Designing a minibinder against a Caulobacteraceae beta-helix repeat protein

The target is a right-handed parallel beta-helix repeat-containing protein from Caulobacteraceae, possibly a single domain of it. Its site is a broad, largely nonpolar surface of strands, loops and helices, dotted with charged residues.

Target sequence: MTDAANPILTLEPLGPGPTYTRINIWLPQLYIESARAGSQVIENRRFEGCLFEGPAVIIPVARCEFNGCDLGDQQGDPRSLMLAPLGKNRVVGPIAFKNCQFINCRFLGVGFTGEPAFLDDLTQAISGGAAQ

Starting binder, 86 residues: QSIEFDENYQLVPLGGKNTEQAKRLQIGQAFMALLQKIRDSSLEELAREKEDLRALVRELEEKGPTRITYTIRHEGKTFSRTVDLQ

All structures and binding outcomes here come from computer prediction, not measurement. Substitutions are always in the binder, and each step is built on and compared with the working design, meaning the best so far.

Step 1. Problem: Loop residue Tyr9 grazes target Leu86, Asn89 and Val91, while Ala33 in helix 1 brushes target Val92 and Gly93. How would binding shift with p.Tyr9Trp and p.Ala33Glu? Solution: It would likely weaken, so the starting design stays. Trp9 meets target Leu83 and Glu33 meets target Val92. The larger ring may fit awkwardly, or a charge beside valine may be costly.

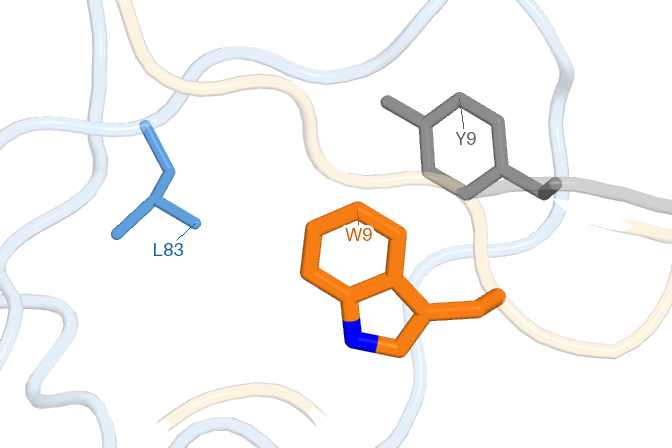
Overlay of p.Tyr9Trp near target Leu83, with the old side chain gray, the new one orange and target residues blue. In every panel, a dashed line is a polar contact in that particular model; the text counts only contacts that most of the models share.

Step 2. Problem: Loop residue Asp6 skims target Arg90 and Val92. Gln29 in helix 1 contacts target Val57, Gly93 and Pro94, hydrogen-bonding to the Val57 backbone. What do p.Asp6Glu and p.Gln29Ile do to binding? Solution: Predicted binding holds steady, and neither is kept. Glu6 has no lasting contact, and Ile29 retains only nonpolar contact with target Val57, which may offset the lost hydrogen bond.

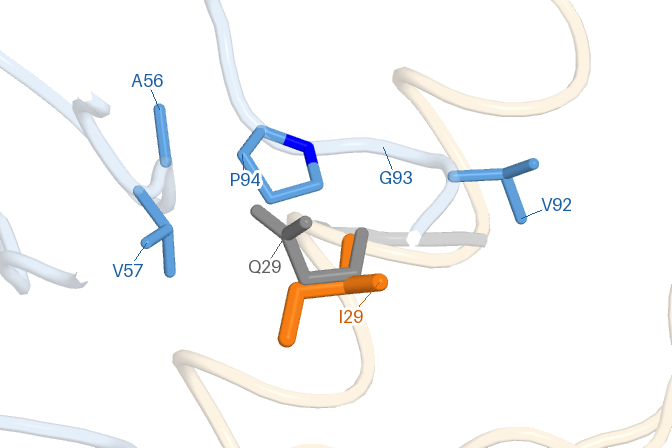
p.Gln29Ile beside target Val57, Gly93 and Pro94.

Step 3. Problem: Loop residue Arg39 rests against target Gln40, and Lys50 in helix 2 against target Trp26. Do p.Arg39Gln and p.Lys50Gln enhance binding? Solution: No, predicted binding falls sharply, and both are dropped. The binder shifts and Gln39 disengages, although Gln50 still meets target Trp26. Either long, positive side chain could be supplying reach or charge that glutamine lacks.

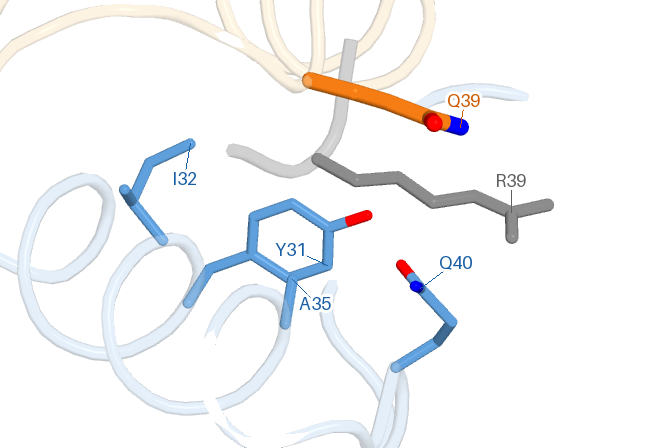
p.Arg39Gln with target Tyr31, Ile32, Ala35 and Gln40.

Step 4. Problem: Glu4 in strand 1 grazes target Arg90, loop residue Gln10 forms a backbone hydrogen bond with target Leu86, and Arg58 in helix 2 has no target partner. How would binding shift with p.Glu4Asp, p.Gln10Asn and p.Arg58Tyr? Solution: It would probably not shift, and none is kept. Asp4 and Tyr58 make no stable contact. Asn10 preserves the backbone bond, which plausibly depends little on the side chain.

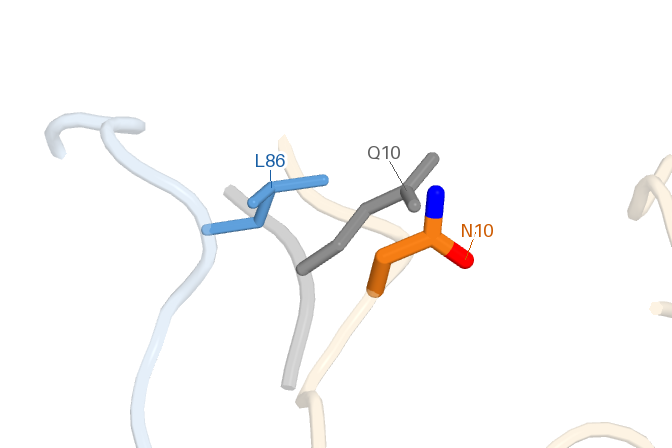
p.Gln10Asn next to target Leu86.

Step 5. Problem: Leu11 in strand 2 nestles among target Val57, Leu83, Ala84, Pro85 and Val91. Loop residue Gly15 shares a backbone hydrogen bond with target Arg79, while Glu51 in helix 2 lacks a partner. What do p.Leu11Ile, p.Gly15Phe and p.Glu51Lys do to binding? Solution: They greatly weaken predicted binding and are discarded. No reliable complex emerges, so contacts cannot explain why. Isoleucine's branching may misfit the leucine pocket, or phenylalanine may strain the loop.

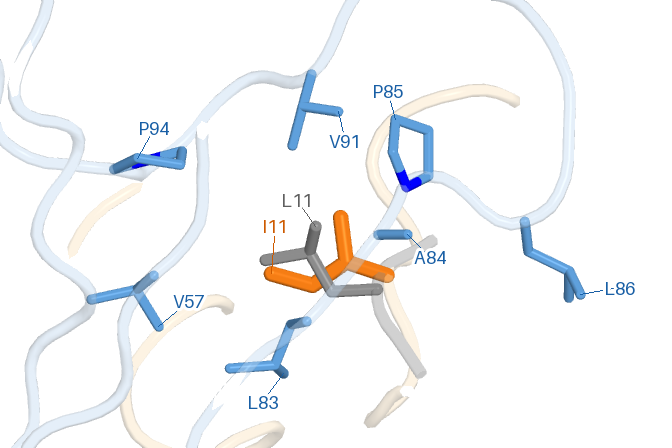
p.Leu11Ile among target Val57, Leu83, Pro85 and Val91.

Step 6. Problem: The backbone of loop residue Asp40 hydrogen-bonds to target Arg36, and Lys50 lies on target Trp26. Do p.Asp40Thr and p.Lys50Gln enhance binding? Solution: No, modelled binding is much weaker, and neither stays. Thr40 only brushes target Arg36, while Gln50 keeps the tryptophan contact. A second setback involving Gln50 suggests that positive charge helps there, although neither step isolates it.

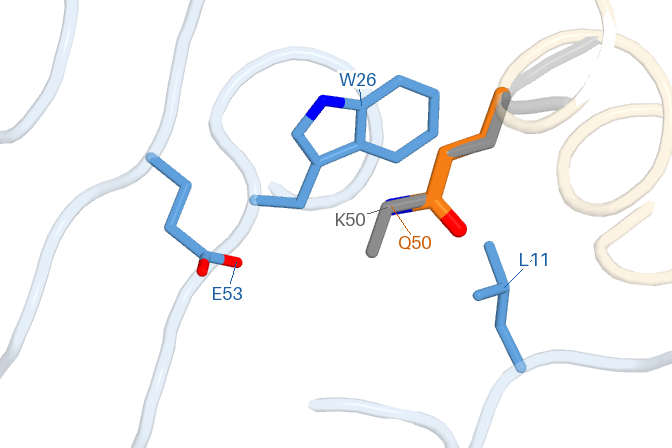
p.Lys50Gln with target Leu11, Trp26 and Glu53.

Step 7. Problem: Loop residue Leu14 pairs its backbone with target Met82 and contacts target Met82, Ala84 and Leu119. Met32 in helix 1 touches target Pro28, Tyr31, Gly93 and Ile95, and loop residue Ser42 grazes target Arg36. How would binding shift with p.Leu14Val, p.Met32Pro and p.Ser42Ile? Solution: It would likely weaken severely, so all are dropped. The binder cannot be placed with confidence. Proline is a natural suspect, since it lacks the amide hydrogen that a helix needs.

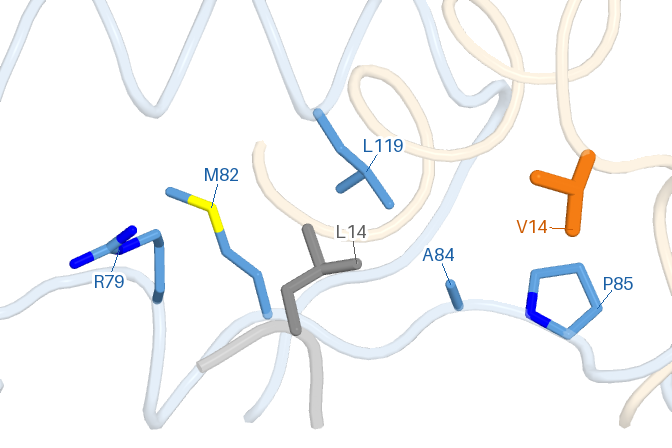
Overlay of p.Leu14Val near target Met82, Ala84 and Leu119.

Step 8. Problem: Leu14 still lies along target Met82, and Met32 against the patch around target Pro28 and Ile95. What do p.Leu14Val and p.Met32Val do to binding? Solution: They strengthen predicted binding, and both enter the working design. Val14 keeps the backbone bond and touches target Met82 and Leu83, while Val32 meets target Pro28, Gly93 and Ile95. Compact side chains may seat better, even though binder Gly15 and Gln29 lose their bonds to target Arg79 and Val57. Neither valine earns sole credit, but the previous setback now points toward Pro32 or Ile42.

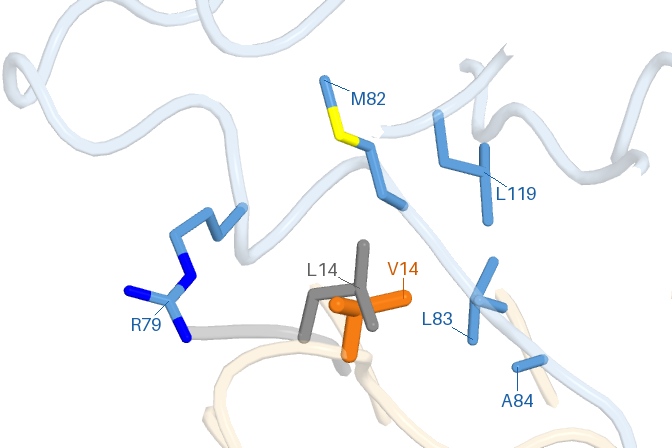
p.Leu14Val beside target Met82, Leu83 and Ala84.

Step 9. Problem: Gln10 pairs its backbone with target Leu86, whereas Gly64 in a loop and Ile68 in strand 3 have no target partners. Do p.Gln10Val, p.Gly64Asn and p.Ile68Val enhance binding? Solution: No, computed binding is essentially unaltered, and none is adopted. Val10 keeps the bond and adds packing against target Leu86, again suggesting that the backbone matters most here.

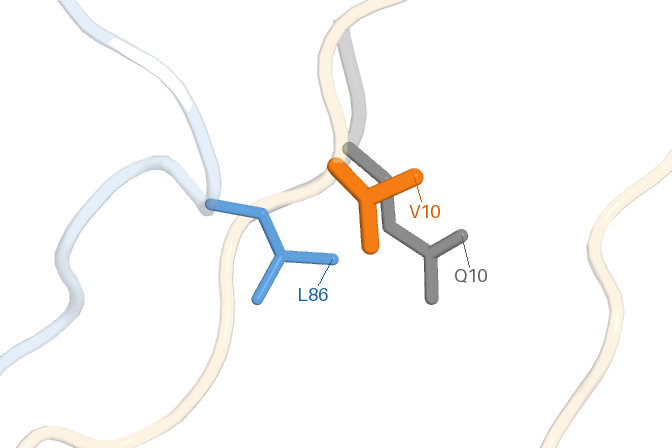
p.Gln10Val next to target Leu86.

Step 10. Problem: Arg39 contacts target Gln40, while Ser42 and Glu51 skim target Arg36 and Leu9, respectively. How would binding shift with p.Arg39Ile, p.Ser42Tyr and p.Glu51Met? Solution: It would likely weaken greatly, and the set is dropped. Ile39 gains target Tyr31, Ile32 and Ala35, Tyr42 disengages, and Met51 remains marginal. Binder Asp40 loses its bond to target Arg36, so a disturbed loop may outweigh the added packing.

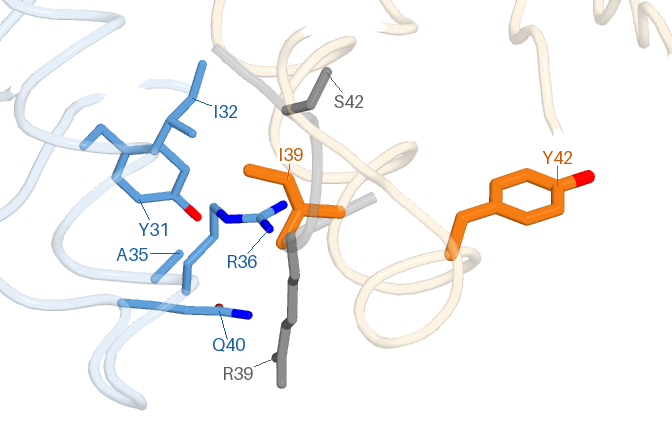
p.Arg39Ile and p.Ser42Tyr with target Tyr31, Ile32, Ala35, Arg36 and Gln40.

Step 11. Problem: Tyr9 now leans on target Val92, and Gln21 in helix 1 on target Leu81. What do p.Tyr9Asn and p.Gln21Glu do to binding? Solution: They sharply weaken predicted binding, so the working design stands. Both positions lose contact, the binder moves, and its Gln10 no longer bonds to target Leu86. Losing the aromatic ring may loosen this stretch, though the new charge could also contribute.

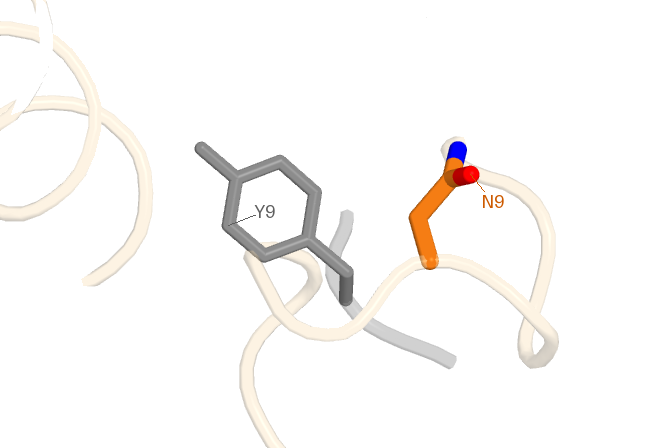
Overlay of the binder's old and new side chains for p.Tyr9Asn.

Step 12. Problem: Gln21 touches target Leu81, Lys50 touches target Trp26, and binder Arg81 in strand 4 has no target partner. Do p.Gln21Glu, p.Lys50Arg and p.Arg81Ala enhance binding? Solution: Yes, they are predicted to enhance it, and all are carried forward. Glu21 retains target Leu81, and Ala81 stays uninvolved. Arg50 keeps target Trp26 and adds a salt bridge to target Glu53. Arginine's long reach and flat, charged tip plausibly suit both partners, although its effect is not isolated. Tolerance of Glu21 here casts suspicion on Asn9 in step 11.

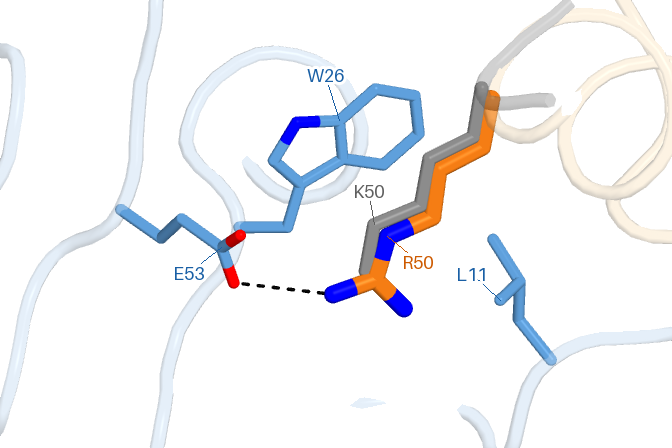
p.Lys50Arg with target Leu11, Trp26 and Glu53.

Step 13. Problem: Loop residue Phe5 rests on target Val92, and Gly15 now lacks a stable contact. How would binding shift with p.Phe5Met and p.Gly15Asp? Solution: It would probably stay about the same, and neither is kept. Met5 preserves the nonpolar contact. Asp15 comes near the like-charged target Asp77, a repulsion that water may soften.

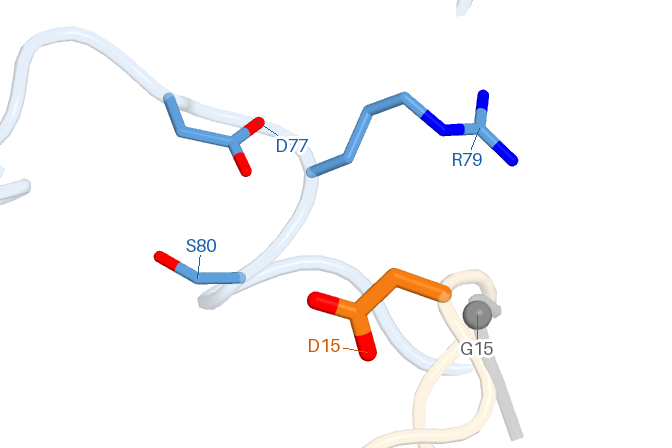
p.Gly15Asp near target Asp77, Arg79 and Ser80.

Step 14. Problem: Asp40 bonds to target Arg36. In helix 2, Leu43 contacts target Leu11, Pro13 and Gln29, and Leu46 contacts target Leu11, Trp26, Gln29 and Ile32. What do p.Asp40Thr, p.Leu43Phe and p.Leu46Ile do to binding? Solution: They severely weaken predicted binding and are discarded. There is no dependable arrangement to inspect. This surface may need leucine's particular shape, but Thr40 also featured in the setback of step 6.

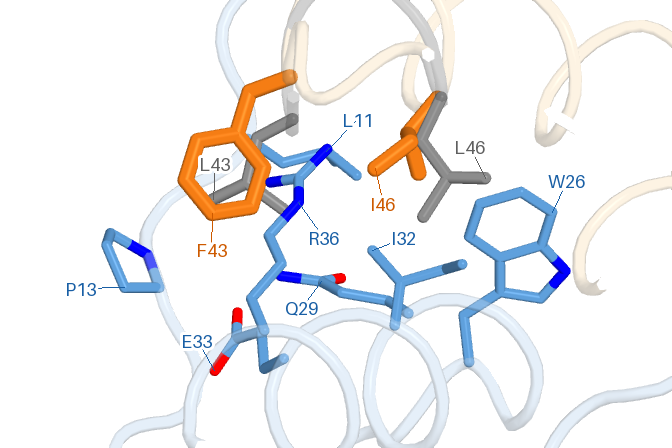
p.Leu43Phe and p.Leu46Ile among target Leu11, Pro13, Trp26, Gln29 and Ile32.

Step 15. Problem: Tyr9 lies against target Arg90 and Val92, while loop residues Gly15 and Thr66 have no target partners. Do p.Tyr9Asn, p.Gly15Asp and p.Thr66Ser enhance binding? Solution: No, expected binding drops steeply, and none stays. The binder's placement is uncertain. Since Asp15 was tolerated earlier and position 66 lies outside the interface, losing the tyrosine is the likeliest cause.

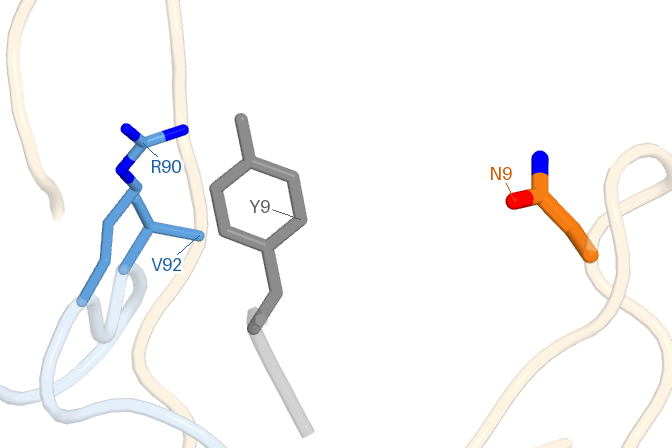
Overlay of p.Tyr9Asn near target Arg90 and Val92.

Step 16. Problem: In strand 2, Val12 pairs its backbone with target Ala84 and touches target Leu86, while binder Pro13 meets target Leu83. Ala47 in helix 2 sits against target Leu9, Thr10 and Leu11. How would binding shift with p.Val12Gln, p.Pro13Ile and p.Ala47Leu? Solution: It would likely be far weaker, so all are dropped. The binder repositions, Gln12 and Ile13 disengage, and Leu47 retains target Leu9 and Leu11. Lost strand pairing, or a leucine wedging the surfaces apart, could be responsible.

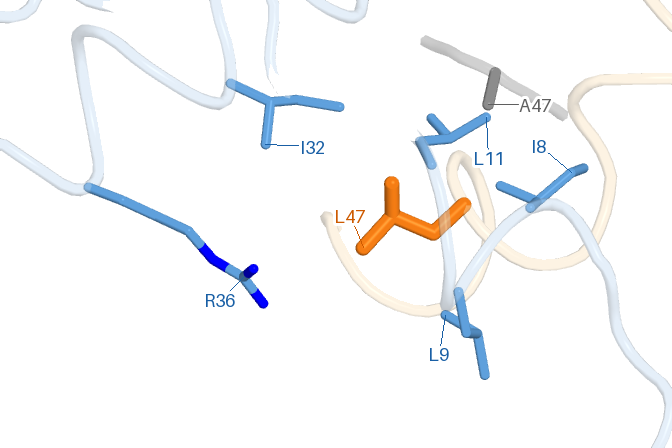
Overlay of p.Ala47Leu near target Ile8, Leu9 and Leu11.

Step 17. Problem: In helix 1, Gly28 skims target Pro55 and Ala56, and Leu35 fits against target Pro28, Tyr31 and Ile32. What do p.Gly28Ala and p.Leu35Met do to binding? Solution: They greatly weaken modelled binding, and neither is kept. Ala28 grazes target Val57, Met35 loses target Pro28, and the binder shifts. Even an added methyl group may crowd position 28, or methionine may fill leucine's space poorly.

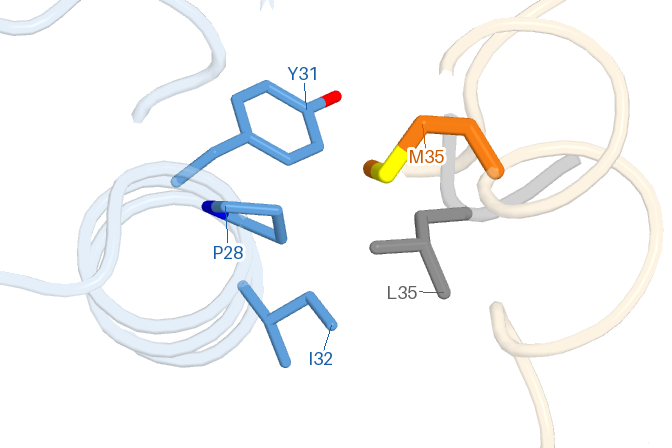
p.Leu35Met beside target Pro28, Tyr31 and Ile32.

Step 18. Problem: Leu35 covers that same nonpolar patch, and Arg50 engages target Trp26 and Glu53. Do p.Leu35Asn and p.Arg50His enhance binding? Solution: No, they are predicted to reduce it greatly, and both are dropped. Asn35 retains only target Ile32, while His50 keeps target Trp26 but loses the salt bridge. Polar asparagine probably suits the patch poorly, and histidine is shorter than arginine and mostly uncharged.

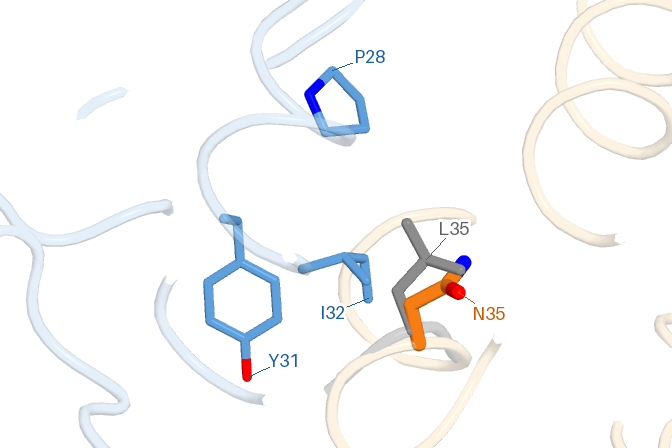
p.Leu35Asn beside target Pro28, Tyr31 and Ile32.

Step 19. Problem: Binder Pro13 touches target Leu83, Leu43 touches target Leu11, Pro13 and Gln29, and Ala47 lies along target residues 9 to 11. How would binding shift with p.Pro13Gly, p.Leu43Ala and p.Ala47Pro? Solution: It would likely weaken drastically, and none is adopted. With no trustworthy complex, the cause stays open: glycine may loosen the strand, alanine removes nonpolar bulk, and proline may distort helix 2.

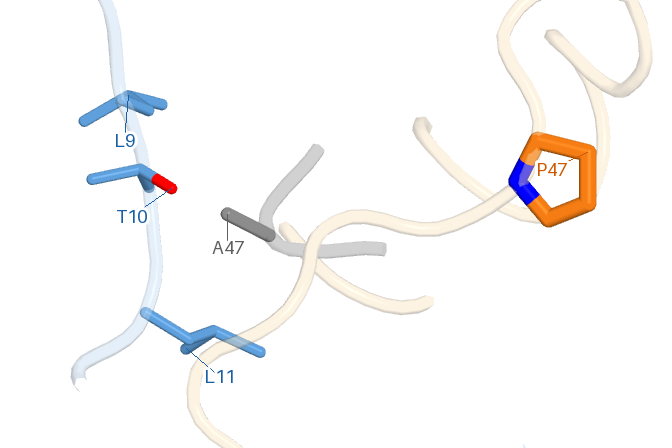
Overlay of p.Ala47Pro near target Leu9, Thr10 and Leu11.

The best design overall comes from step 12. It carries p.Leu14Val, p.Gln21Glu, p.Met32Val, p.Lys50Arg and p.Arg81Ala, has a confidently modelled interface, and is predicted to bind better than the starting design.

Final sequence: QSIEFDENYQLVPVGGKNTEEAKRLQIGQAFVALLQKIRDSSLEELAREREDLRALVRELEEKGPTRITYTIRHEGKTFSATVDLQ

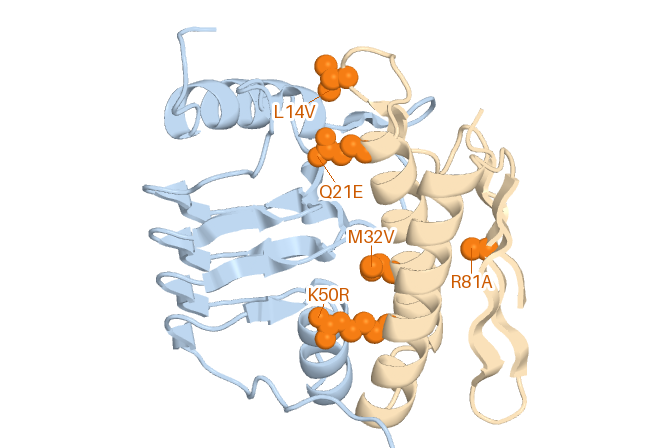
The whole final complex, with the target pale blue, the binder pale orange and side chains that differ from the start as orange spheres.

The predictions favor a binder whose residues 10, 12 and 14 pair their backbones with target Leu86, Ala84 and Met82. Alongside them, binder Leu11 fills a nonpolar pocket and Tyr9 lies against target Arg90 and Val92, while position 10 accepts polar or nonpolar side chains. Compact valines at binder positions 14 and 32 are favored as a pair.

On binder helix 1, the favored face has tiny Gly28, nonpolar Phe31 and Leu35 around target Pro28, and Gln36 bonding to the target backbone, although positions 31 and 36 are never varied. Helix 2 offers Leu43, Leu46 and small Ala47 around target Leu11, with a long, positive residue at 50, arginine in the best design, spanning target Trp26 and Glu53.

The predictions argue against prolines in these helices, short polar residues at binder positions 9 and 35, loss of charge at 50, and replacing Arg39, Asp40 or the leucines at 11, 35, 43 and 46. These cautions are inferred from grouped substitutions, but together they suggest that shape matters more here than added hydrophobic bulk.